User: The target is bacterial large ribosomal subunit protein bL21.

Target sequence: MLAIIKTGGKQYKVKEGDKIKIEKIQGQEGDTVVFSEVLFVGDEKEAKVGTPMLAGVTVEGKVLSQEKDKKVWGIKHKPKKRYKVKFGHRQQITVVEITKIG

Starting binder: SREIWRVAREIFEEAYEDAESEEAKEAYSKFIDLLRKGASEEEFKKALRENRDVLDDLIIFIVNNLIEAVEAGDEEIAENIKEILRIVIAQQ

Modelled complex:
């Protein structure tokens, strides 16, 4: 059985036991998190979709870690007259193990 | 049955245009070509199984199309999309 959840403006296809990297959510390692925006639950026999969300359906996960994904580095500038701020946009992610669907 | 494959082809054509990776575009193109030439259901299922790495994104795309059909009250299209979705899910 799989589900599609929406969190952080993105959609994820998940099954129980999956480890997914999502847009950062609050929580410490070991915390239970509940995803309430569920678009779909089903398998090869049946499908339930929301319009757009399934009412009363949740997906539970366990926070595994809070991590940084790949940085986006600005152009390294070498002028001698002025310090340029070196910036990288680190996308912060939460790694979650899916523990329960429905 | 012929209606389901026409609906599938149209969805996959949209998925092809929306795809961001060359791997996904290549896989979707194969699915589209099989549907256009009237390949058997087993040939189509085999192509899906050979391209499992793109099926997660494809399933999400199909589900969004299903939601739109249901919201529009288009029951016949929605049932066709549900059948397509079950077929694709089964090949994972």
């Amino acid at each position: 059985m799989l589900a599609i959840i929406k969190t952080g403006g993105k959609q994820y296809k998940v099954k129980e036991g999956d480890k997914i990297k999502i847009e950062k959510i609050q929580g410490q390692e070991g915390d239970t998190v509940v995803f309430s925006e569920v678009l779909f639950v089903g398998d090869e026999k049946e499908a339930k979709v929301g319009t757009p969300m399934l009412a009363g359906v949740t997906v539970e996960g366990k926070v595994l870690s809070q991590e940084k994904d790949k940085k986006v580095w600005g152009i390294k500038h070498k002028p001698k007259k002025r310090y340029k701020v070196k910036f990288g946009h680190r996308q912060q992610i939460t790694v979650v193990e899916i523990t329960k669907i429905g | 049955s012929r209606e389901i494959w026409r609906v599938a082809r149209e969805i996959f054509e949209e998925a092809y245009e929306d795809a961001e990776s060359e791997e996904a575009k290549e896989a979707y193109s194969k699915f589209i070509d099989l549907l256009r030439k009237g390949a058997s259901e087993e040939e189509f299922k085999k192509a899906l199984r050979e391209n499992r790495d793109v099926l997660d994104d494809l399933i999400i795309f199909i589900v969004n199309n299903l939601i739109e059909a249901v919201e529009a009250g288009d029951e016949e299209i929605a049932e066709n999309i549900k059948e397509i979705l079950r077929i694709v899910i089964a090949q994972q």

Advisor: All structures and binding effects discussed here are predictions, not measurements.

User: What does D56P+I59V do to the binder in the first trial?

Advisor: It is expected to reduce affinity sharply. Both positions still touch target K13, but proline cannot keep the salt bridge that D56 makes to it. Losing that charge pair may matter, as may proline's backbone constraints or the shorter valine. The starting design remains the parent, on which the next substitutions are made.

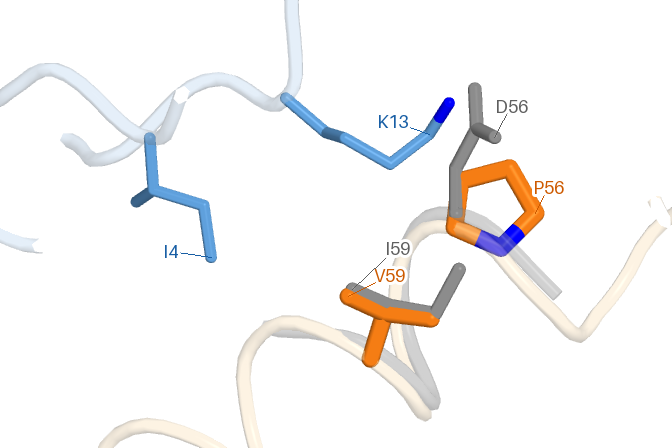
D56P+I59V near target I4 and K13, with old side chains gray, new ones orange and target residues blue. Here and below, any dashes link polar atoms that lie close in one sampled model; the description keeps to bonds found in a majority of the models.

User: What about V70K+R86K?

Advisor: This design is predicted to bind better and becomes the parent. On binder helix 4, K70 keeps valine's contact with target T51 and also reaches V49. On helix 5, K86 holds arginine's contacts with target E44 and K45, including the hydrogen bond to the K45 backbone, and adds E46. Lysine's flexible chain may fit both sites well, though either substitution could supply the gain.

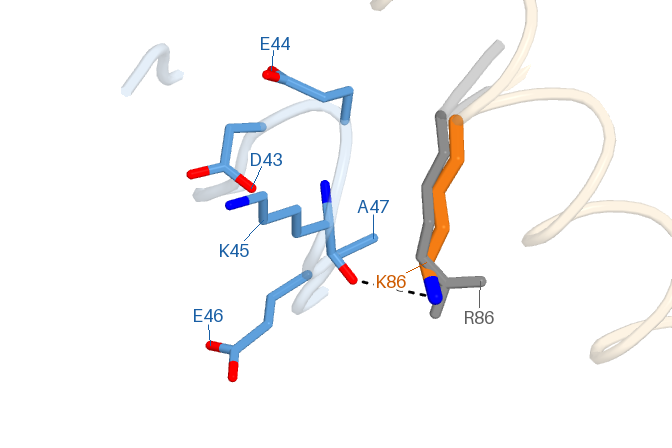
R86K beside target D43 through A47.

User: How does N64G+K70Y fare?

Advisor: Predicted binding is much worse. Glycine removes the hydrogen bond from binder N64 to target Q11, while Y70 touches target V49 but loses T51. Glycine may also loosen helix 4 by making its backbone more flexible.

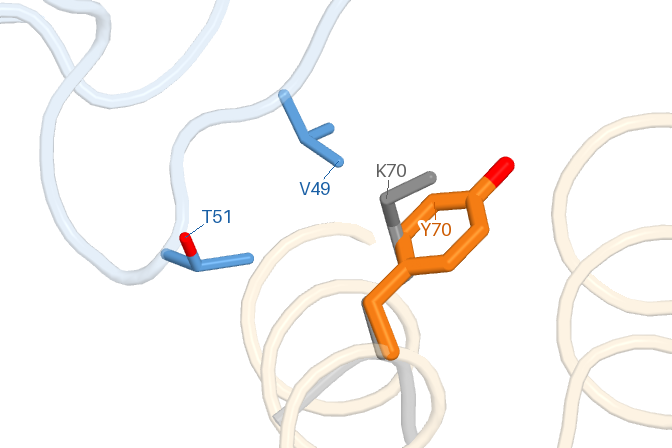
K70Y with target V49 and T51.

User: And N64T+K82Y?

Advisor: The pair is expected to reduce affinity. Binder Y82 rests against target A47, as lysine does, and adds a hydrogen bond to its backbone. However, T64 loses the bond to target Q11, and binder K86 loses its hold on target K45 and E46. Those losses may outweigh the new bond.

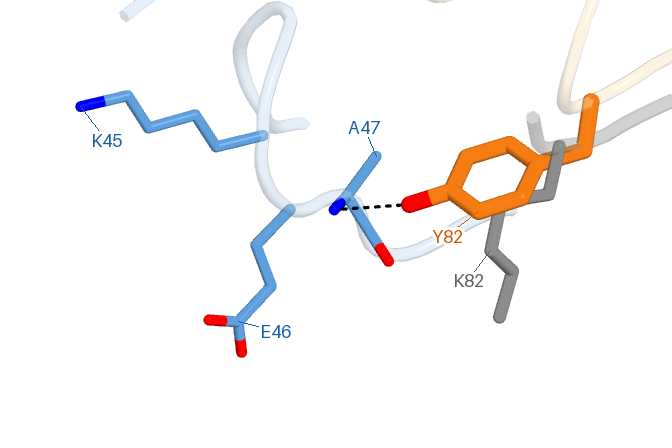
K82Y near target K45, E46 and A47.

User: What happens with I67M+K82S?

Advisor: It is predicted to bind worse. M67 keeps target L39, V49 and P52 but gives up G50, and the short S82 only grazes target A47. Binder K70 also comes away from target T51, suggesting a looser fit along both helices.

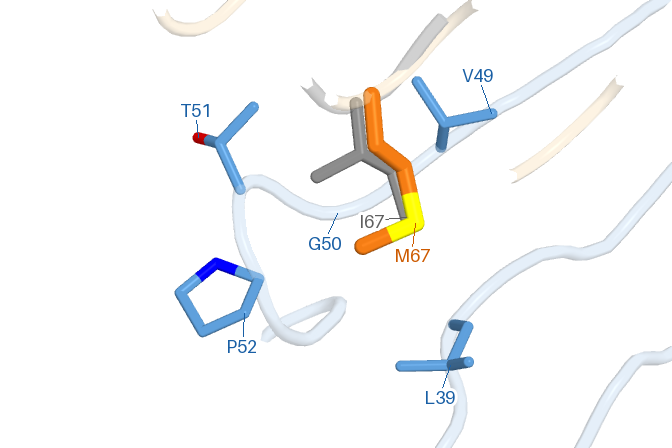
I67M among target L39, V49, G50, T51 and P52.

User: What does L66Y+K86Y give?

Advisor: Reduced affinity is expected. Y66 retains leucine's contact with target V49, while Y86 adds target A47 and bonds to its backbone instead of that of K45. The pose also shifts: binder K70 and E71 lose their contacts around target T51, and new ones form with target I75 and H77. The added bulk may be displacing helix 4.

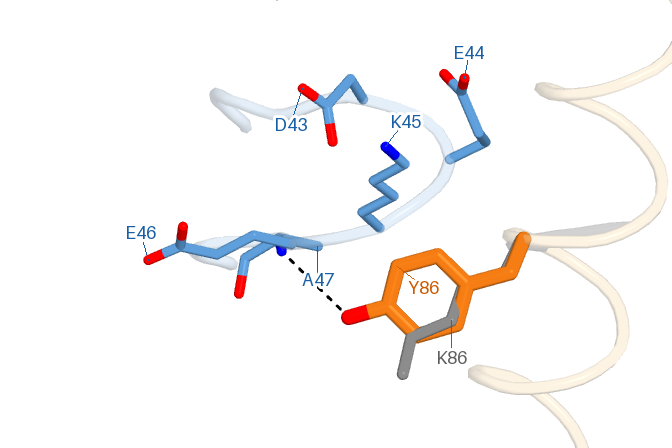
K86Y beside target D43 through A47, with the old binder laid onto the new pose.

User: How about V63N+E71V?

Advisor: Predicted affinity is essentially unchanged, and the parent stays. N63 touches target I4 and F40 as valine does, and V71 keeps glutamate's contact with target T51. Asparagine is polar but close to valine in size, which may be why it is tolerated against these hydrophobic residues.

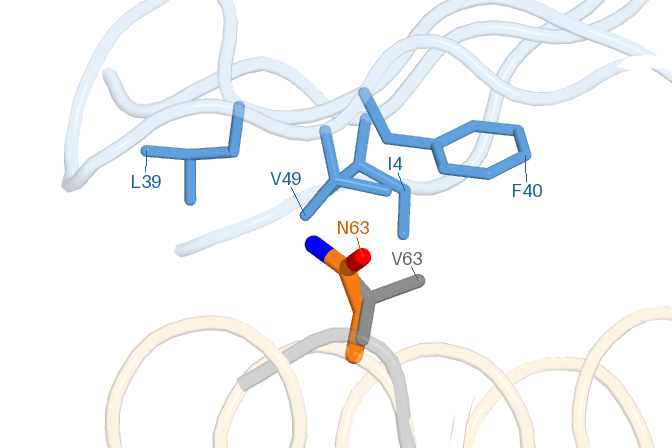
V63N facing target I4, L39, F40 and V49.

User: What comes of E71M+K86Y?

Advisor: This pair is expected to enhance affinity, and both substitutions pass into the new parent. M71 extends the contact at target T51 to P52, whose ring plausibly suits a nonpolar neighbor. Y86 again spans target E44 through A47, moving the backbone hydrogen bond from K45 to A47. Since K86Y also appears in the unfavorable trial with L66Y, its partner substitution seems to decide the result.

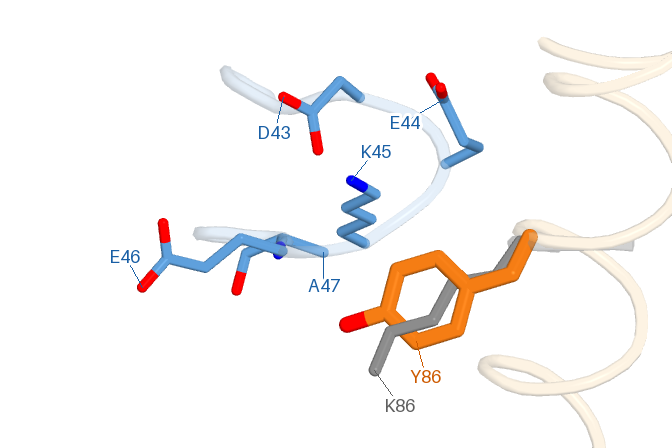
K86Y alongside target D43, E44, K45, E46 and A47.

User: And L66I+Y86K?

Advisor: It is predicted to bind about as well, so the parent keeps L66 and Y86. I66 still meets target V49. K86 lets go of target A47 and bonds to the K45 backbone again, while binder K82 picks up a bond to the target A47 backbone. That exchange may compensate, and it cautions against crediting tyrosine alone for the previous gain.

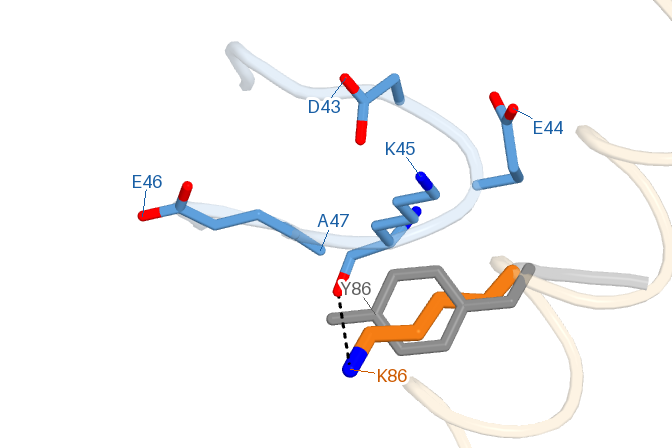
Y86K next to target D43 through A47.

User: What is the result of V63R+L66A?

Advisor: A large reduction in affinity is expected. In the parent, V63 sits against target I4 and F40, and L66 against target V49. The variant cannot be placed reliably, so its contacts are unknown. A long, charged arginine probably fits this hydrophobic patch poorly, and alanine offers less surface for packing.

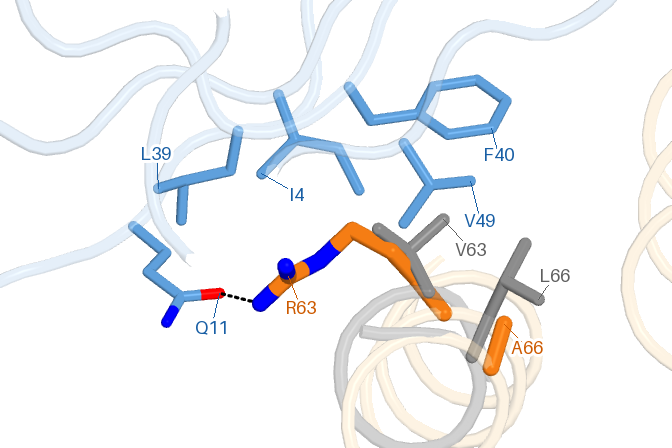
V63R+L66A with target I4, Q11, L39, F40 and V49.

User: How does L66V+L85F compare with the parent?

Advisor: It is predicted to bind far worse. V66 still touches target V49 and F85 still touches target F40, but binder I89 and A90 lose target F40 and E44, respectively. The larger ring may prop the end of helix 5 away from the target, although the smaller valine could contribute too.

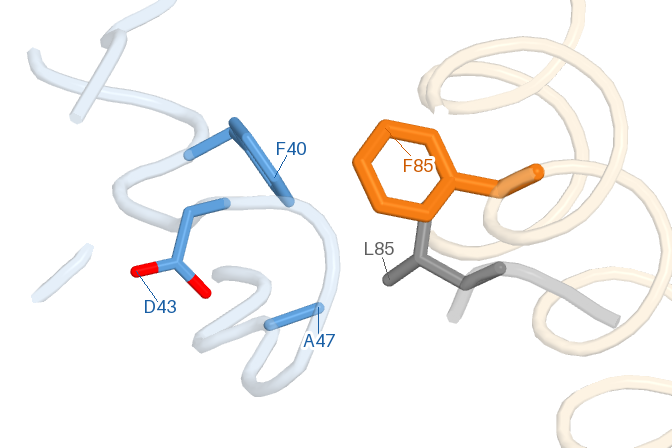
L85F near target F40, D43 and A47.

User: What about L85Q+I89Q?

Advisor: These substitutions are expected to reduce affinity greatly. Q85 and Q89 gain hydrogen bonds to the target backbone at D43 and G42, respectively. Yet position 89 loses target F40 and E44, and binder Y86 loses target A47. The polar bonds apparently cannot replace hydrophobic packing, perhaps because glutamine must shed water to form them.

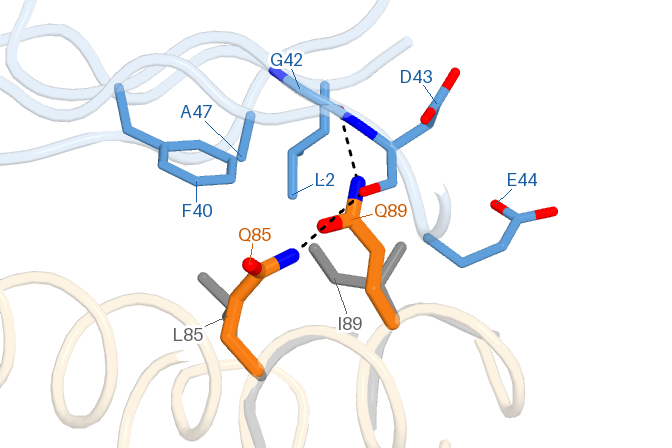
L85Q+I89Q among target L2, F40, G42, D43, E44 and A47.

User: What does D56S+Q92M do?

Advisor: Little change in affinity is predicted, and neither substitution is kept. Both new residues touch target K13, but the salt bridge from D56 and the hydrogen bond from Q92 are gone. Unless methionine's packing offsets their loss, those bonds seem dispensable, which points toward proline or I59V as the trouble in the first trial.

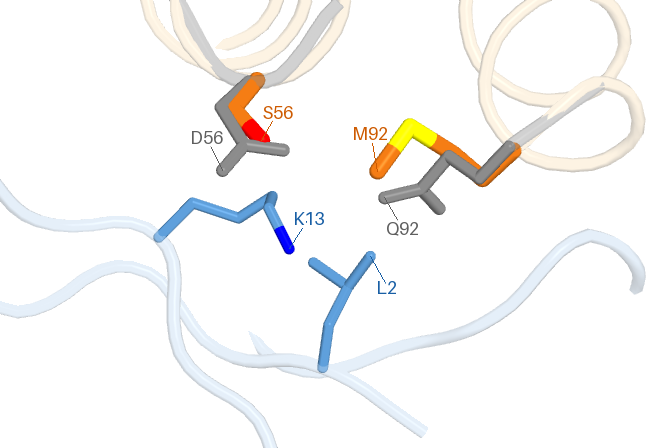
D56S+Q92M beside target L2 and K13.

User: And I89H+A90H?

Advisor: The design is predicted to bind much worse. Where binder I89 contacts target L2, F40, D43 and E44, histidine retains only L2. H90 stays against target E44, as alanine does. The contacts suggest that a flat, polar ring is a poor replacement for isoleucine, though H90 may share the blame.

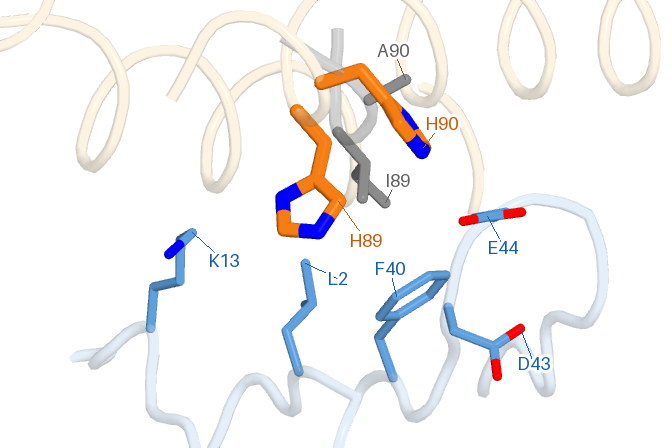
I89H+A90H with target L2, K13, F40, D43 and E44.

User: How does M71I+L85Y turn out?

Advisor: Expected affinity drops steeply. I71 keeps target T51 but no longer reaches P52. Y85 stays on target F40, adds A47 and bonds to the D43 backbone, yet binder I89 loses target F40 and D43, and binder Y86 loses target A47. As with L85F, an aromatic ring here seems to crowd out its neighbors.

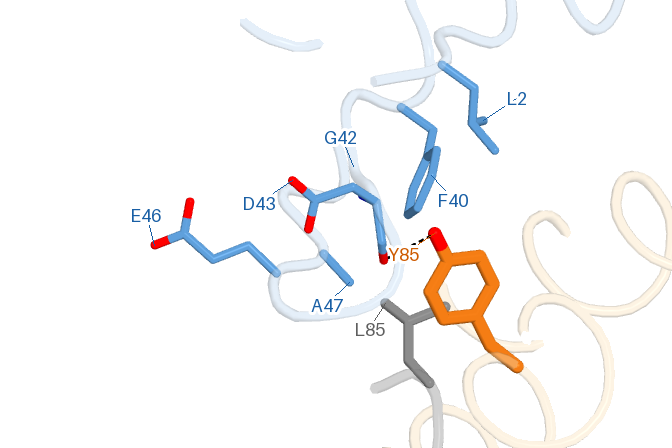
L85Y amid target L2, F40, G42, D43, E46 and A47.

User: What happens with V63I+Y86R?

Advisor: Far worse binding is predicted. I63 keeps target I4 and F40, but R86 only brushes target E44 and K45, losing tyrosine's broad contact and backbone bond. Binder I60, I67 and I89 also lose target I4, V49 and F40, respectively. Because arginine does bond to the target in the starting design, the extra bulk at 63 may be wedging the surfaces apart, but this trial does not isolate it.

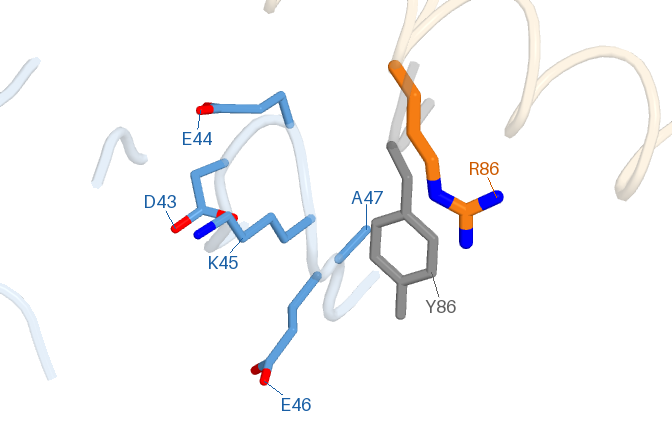
Y86R near target D43 through A47.

User: Which design is best overall?

Advisor: The parent carrying V70K+E71M+R86Y relative to the start, with position 86 passing through lysine on the way. It is predicted to bind far better than the starting design, and its interface is modelled with confidence.

Final binder: SREIWRVAREIFEEAYEDAESEEAKEAYSKFIDLLRKGASEEEFKKALRENRDVLDDLIIFIVNNLIEAKMAGDEEIAENIKEILYIVIAQQ

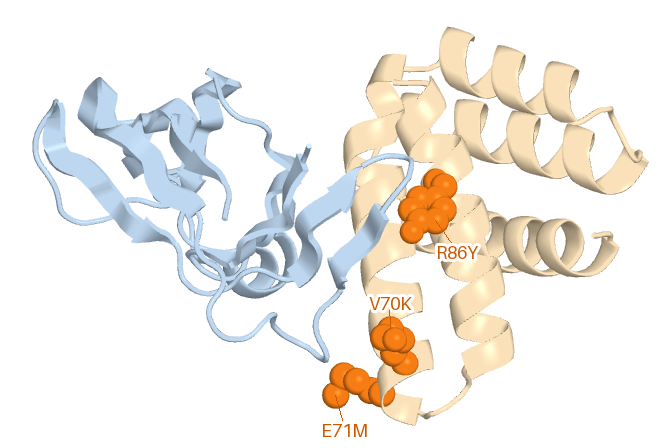
The whole final complex, with the target pale blue, the binder pale orange and side chains that differ from the start as orange spheres.

User: What does this target want from a binder?

Advisor: The predictions favor closely fitted aliphatic side chains against the target's strands. On helix 4, binder I60 and V63 cover target I4, while binder L66 and I67 cover target V49. On helix 5, L85 and I89 join V63 around target F40. Position 63 appears to need a compact residue, and 85 and 89 fare best as leucine and isoleucine.

Around that core, the predictions favor binder N64 for its bond to target Q11, and long, flexible K70 and M71 against target V49, T51 and P52. At binder position 86, either tyrosine or lysine can lie along target E44 through E46 and bond to the nearby backbone. Polar bonds to target K13 seem less important.

Because the substitutions come in pairs, individual blame remains an inference. With that limit, the predictions argue against proline at binder position 56, larger residues at 63, glycine or threonine at 64, tyrosine at 66, aromatic rings at 85 and polar residues at 89. A new hydrogen bond is unlikely to help if it costs the packing around target F40.